The target, a NUDIX hydrolase from Chloroflexota: MNPKSDQRIDDQERYLVVPRTLVFLFDEQDRVLLLKGAENKIRWAGLYNGIGGHVERGEDIIDAAYRELQEEAGISDVDLYFCCQITIDVSEQVGVMIFVFKGDCLNHKFTESPEGTLSWVHLDEIKSKPVVEDLPVLIPLIKAHKPTSPIIVGKYRYNKNGDLETLFR

The starting nanobody, numbered sequentially rather than by an antibody scheme: QVQLVETGGGLVQAGGSLRLSCATSGFLAAVRIAGWYRQAPGKERELVASITSGGTTKYADSVKGRFTISRDNAKNTISLEMNSLKPDDTAVYYCNIIPRFSGGGENWGQGTQVTVSS

The site centred on a hydrophobic patch of target residues I88, V90, V96, I98 and Y156, with Y158, the charged R20, E133 and D134, and the I42–W44 loop nearby. The binder covered the patch with CDR3 and laid CDR1 along target residues D89–E92. All structures and binding outcomes here were computed, and none was checked by experiment.

Trial 1, P99Y in CDR3, was predicted to boost binding and became the running best. The proline had made no lasting contact, whereas the tyrosine rested against target V90, probably extending the hydrophobic interface. Binder R32 and I33 also gained contacts with the target's I42–W44 loop, while framework W108 lost its own.

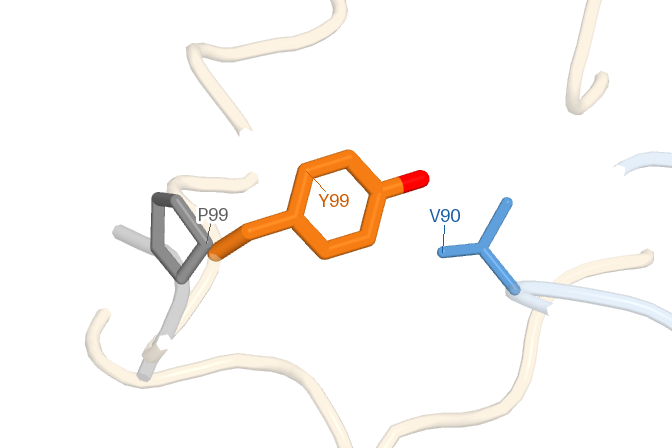
P99Y beside target V90, with the old side chain gray, the new one orange and the target blue. In every panel, a dashed line is a polar contact in that particular model; a bond that most other predictions lack is treated as absent in the text.

In trial 2, the CDR3 pair F101D/G103K was predicted to diminish binding sharply. Binder F101 had occupied the hydrophobic patch, and the G103 backbone had hydrogen-bonded to target R20. The variant could not be placed reliably. Burying a carboxylate or bringing lysine near arginine could each be costly, but the trial did not separate them.

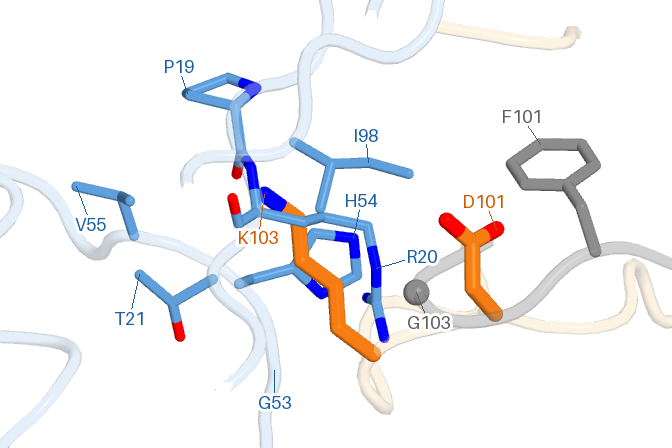
F101D/G103K laid onto the earlier pose, near target R20, H54 and I98.

Trial 3 made A30V in CDR1, which boosted predicted binding and was kept. Alanine had touched only Y158 on the target; valine reached V90 as well, its branched side chain plausibly filling the space between them. This apparently outweighed the loss of a hydrogen bond and a salt bridge from binder R32 and E106, respectively, to target R43.

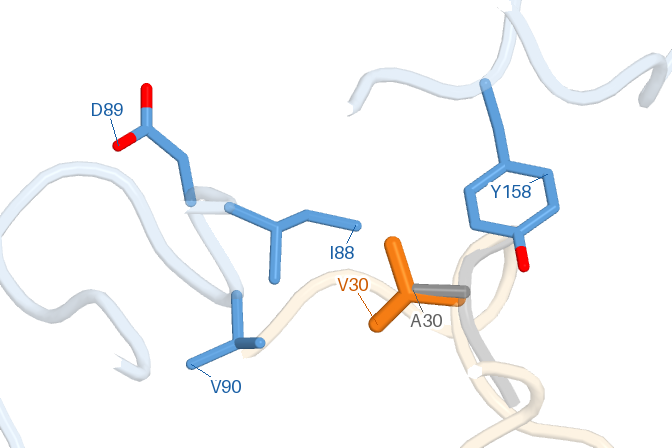
A30V with target I88, D89, V90 and Y158.

F101W, in trial 4, was predicted to diminish binding. The indole reached target Y158 but gave up target I98, and binder S102 came away from target V132. The larger ring probably fitted the patch less snugly.

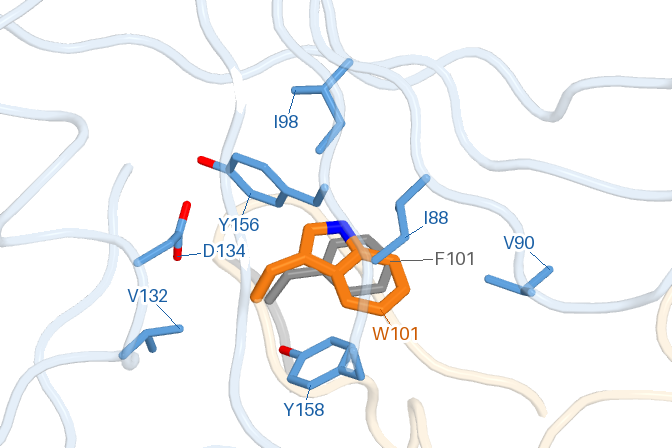
F101W among target I88, V90, I98, Y156 and Y158.

Trial 5, R100K in CDR3, left predicted binding about the same and was not adopted. Lysine retained arginine's contact with target Y158 and its hydrogen bond to the target G162 backbone, but lost the salt bridge to E133. Binder E106 regained its salt bridge with target R43, perhaps compensating.

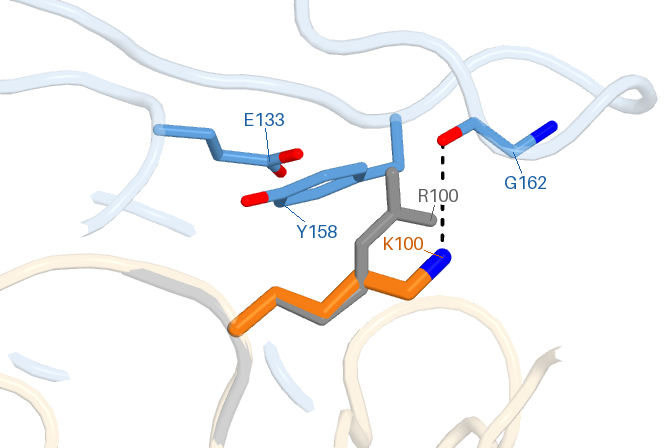
R100K with target E133, Y158 and G162.

Trial 6 tested G26A/R100K, which was predicted to boost binding, and both substitutions entered the running best. In CDR1, residue 26 only grazed target V90 and S91, before and after. Binder K100 kept target Y158 but lost E133 and G162. Since R100K alone had been neutral, the gain presumably came from G26A or the combination, though the contacts did not explain it.

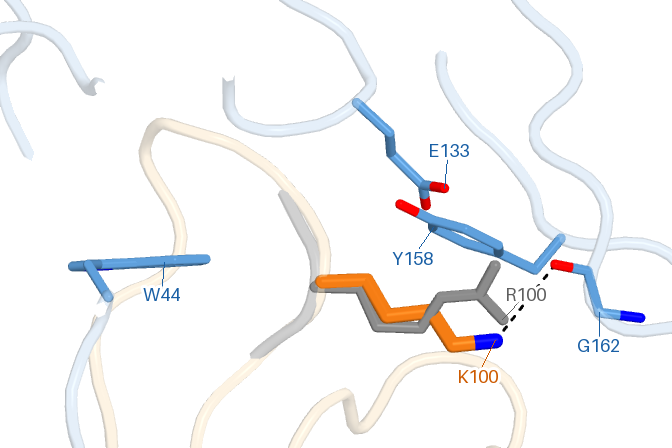
R100K near target W44, E133, Y158 and G162.

With F101Y in trial 7, predicted binding was greatly diminished. The ring stayed on most of the patch but lost target V96. That seemed a small change for so large an effect, and the cost of putting a hydroxyl in nonpolar surroundings may have added to it.

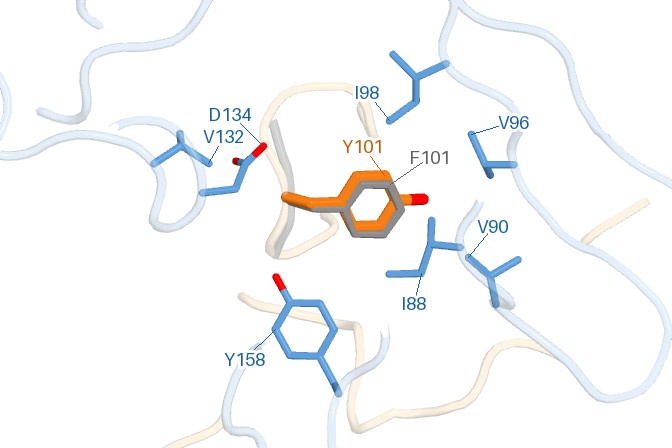
F101Y among target I88, V90, V96 and I98.

Trial 8, Y99P/K100R, restored two starting residues and was predicted to diminish binding severely. Arginine recovered its bonds to target E133 and G162, but proline touched target W44 in place of V90, and binder V2 lost target V94. Trials 1 and 5 pointed to removal of the tyrosine as the likelier cause.

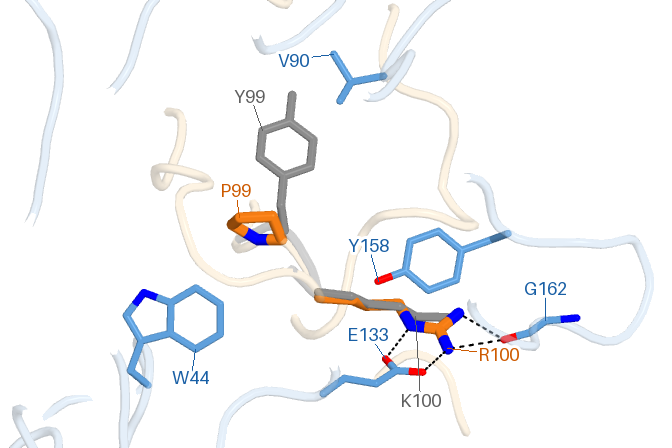
Y99P/K100R with target W44, V90, E133, Y158 and G162.

The CDR3 substitutions Y99R/G105D, in trial 9, strongly diminished predicted binding. Binder Y99 had lain against target V90, while G105 had only brushed target R20. No dependable pose emerged, so either a charge beside the hydrophobic patch or a less flexible loop could have been responsible.

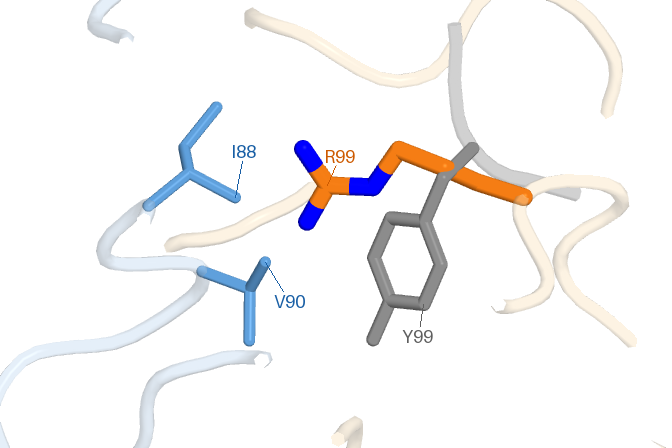
Y99R laid onto the earlier pose, beside target I88 and V90.

Trial 10 shortened a CDR3 side chain with E106D, leaving predicted binding essentially unchanged. Glutamate had leaned on target R43; aspartate formed a salt bridge with it, and binder Q1 picked up target V18. The ion pair may have only repaid the cost of shedding water, and the running best kept E106.

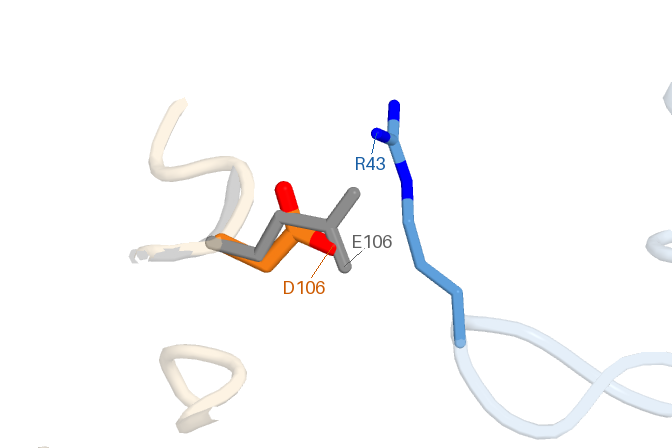
E106D beside target R43.

In trial 11, A26N/R32E in CDR1 was predicted to diminish binding. Binder residue 26 still only skimmed target V90 and S91, but glutamate lost the contacts that R32 had made with target W44 and L47. Arginine's long, flat-ended side chain suits aromatic surfaces, making R32E the more plausible cause, although it was not tested alone.

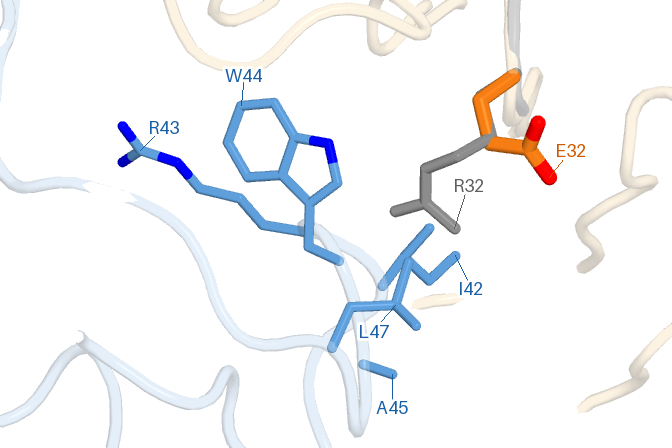
R32E with target I42, R43, W44, A45 and L47.

Trial 12 combined K100R/F101W, and predicted binding was diminished. Arginine again bonded to target E133 and G162, while tryptophan again exchanged target I98 for Y158. The result echoed trial 4, suggesting that the added polar contacts could not offset a poorer aromatic fit.

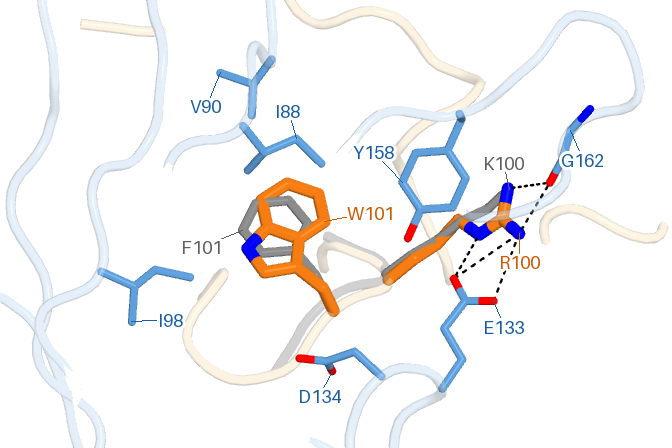
K100R/F101W with target V90, I98, E133, Y158 and G162.

G104E, the CDR3 substitution in trial 13, was predicted to diminish binding greatly. The glycine backbone had hydrogen-bonded to target R20, whereas glutamate found no stable partner. The pose shifted, with binder I33 losing target I42 and binder S102 losing target V132 and its backbone bond to D134. The loop probably needed glycine's small size or conformational freedom here.

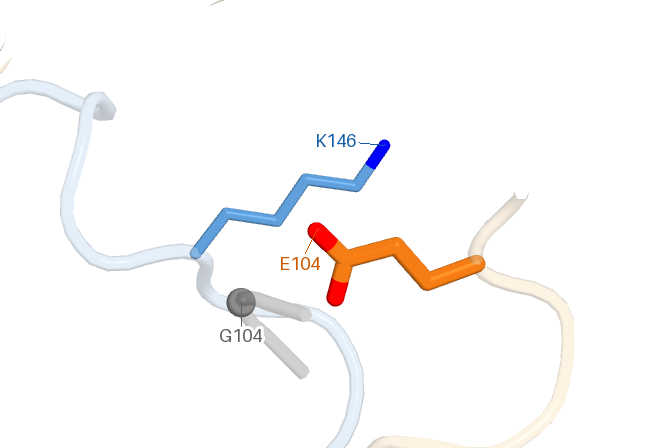
G104E with target K146, the old binder laid onto the new pose.

Trial 14 introduced G103P, which steeply diminished predicted binding. The backbone hydrogen bond to target R20 disappeared, and proline lay against target W44 and N49 instead. Proline lacks an amide hydrogen and restricts the backbone, either of which could have broken that bond.

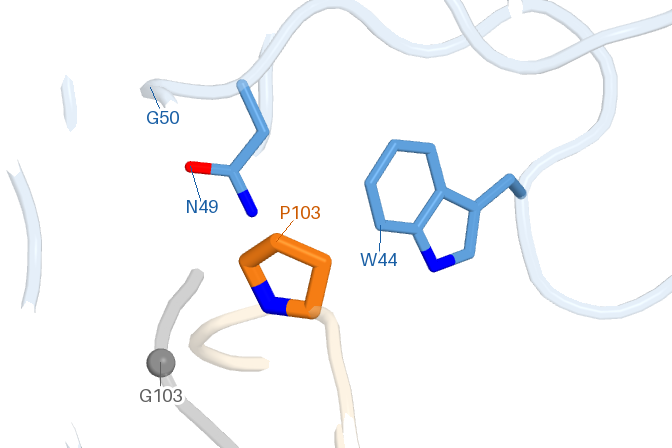
G103P with target W44, N49 and G50, the old binder laid onto the new pose.

For Y99R/S102V in trial 15, the prediction was much diminished binding. Binder Y99 had covered target V90, while S102 had nestled against target V132 and L135, bonding to N49 and D134 through its backbone and to D134 through its hydroxyl. The variant had no trustworthy pose. Valine lacks that hydroxyl, but Y99R had also been present in trial 9, so the blame could not be assigned.

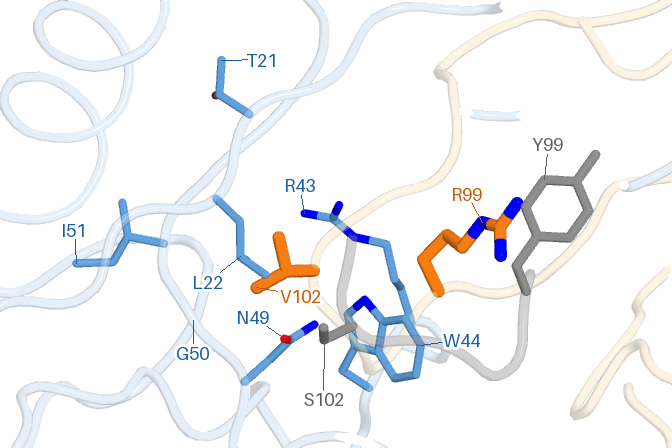
Y99R/S102V laid onto the earlier pose, near target L22, R43, W44 and N49.

Trial 16, G103A, made no appreciable difference to predicted binding and was not retained. Alanine preserved the backbone bond to target R20 and added a contact with target I98. Set beside proline, this suggested that the position could accept a small side chain provided the backbone bond survived.

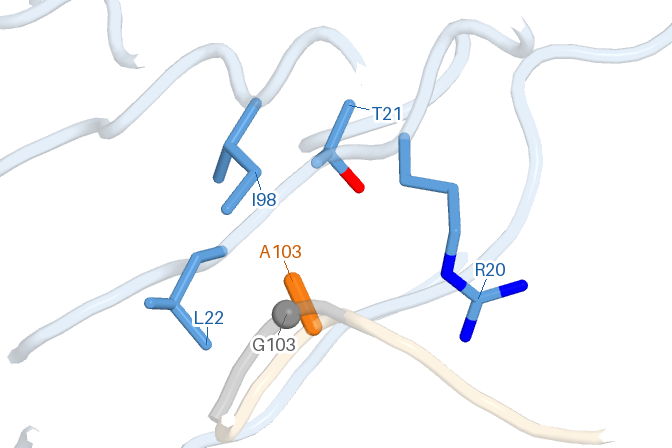
G103A with target R20, T21, L22 and I98.

The best design overall came from trial 6 and carried G26A/A30V/P99Y/R100K. It was predicted to bind far better than the start, with moderate confidence in the modelled interface.

Its sequence: QVQLVETGGGLVQAGGSLRLSCATSAFLAVVRIAGWYRQAPGKERELVASITSGGTTKYADSVKGRFTISRDNAKNTISLEMNSLKPDDTAVYYCNIIYKFSGGGENWGQGTQVTVSS

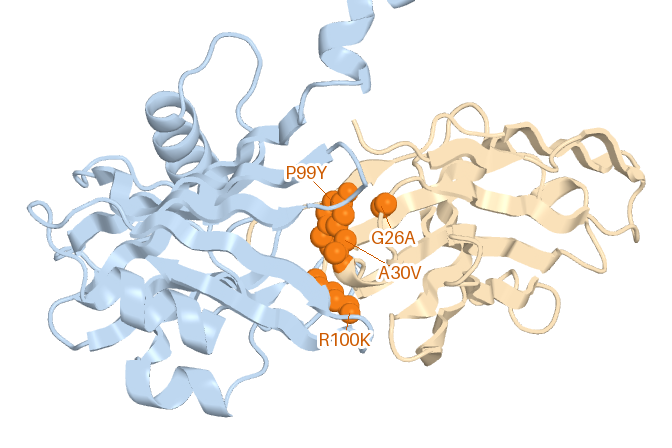
The final complex, with the target pale blue, the binder pale orange and the side chains of G26A/A30V/P99Y/R100K as orange spheres.

The predictions favored a binder that set phenylalanine 101 into the target's hydrophobic patch and surrounded target V90 with aromatic or aliphatic side chains: F27, V30 and Y99. They also favored a compact CDR3 stretch, with serine at 102 bonding to target D134, and glycine or alanine at 103 and glycine at 104 presenting their backbones to target R20. Binder position 100 accepted lysine or arginine against target Y158, with lysine doing best alongside alanine at 26, and R32 appeared worth keeping against target W44 and L47.

The changes to avoid were a larger or more polar ring at binder position 101, proline at 99 or 103, and glutamate at 104. New charges at 99, 101, 103 and 105 also looked unfavorable, though they were tested only in paired substitutions. Extra salt bridges brought no evident predicted gain; close nonpolar fit and intact backbone hydrogen bonds seemed to matter more.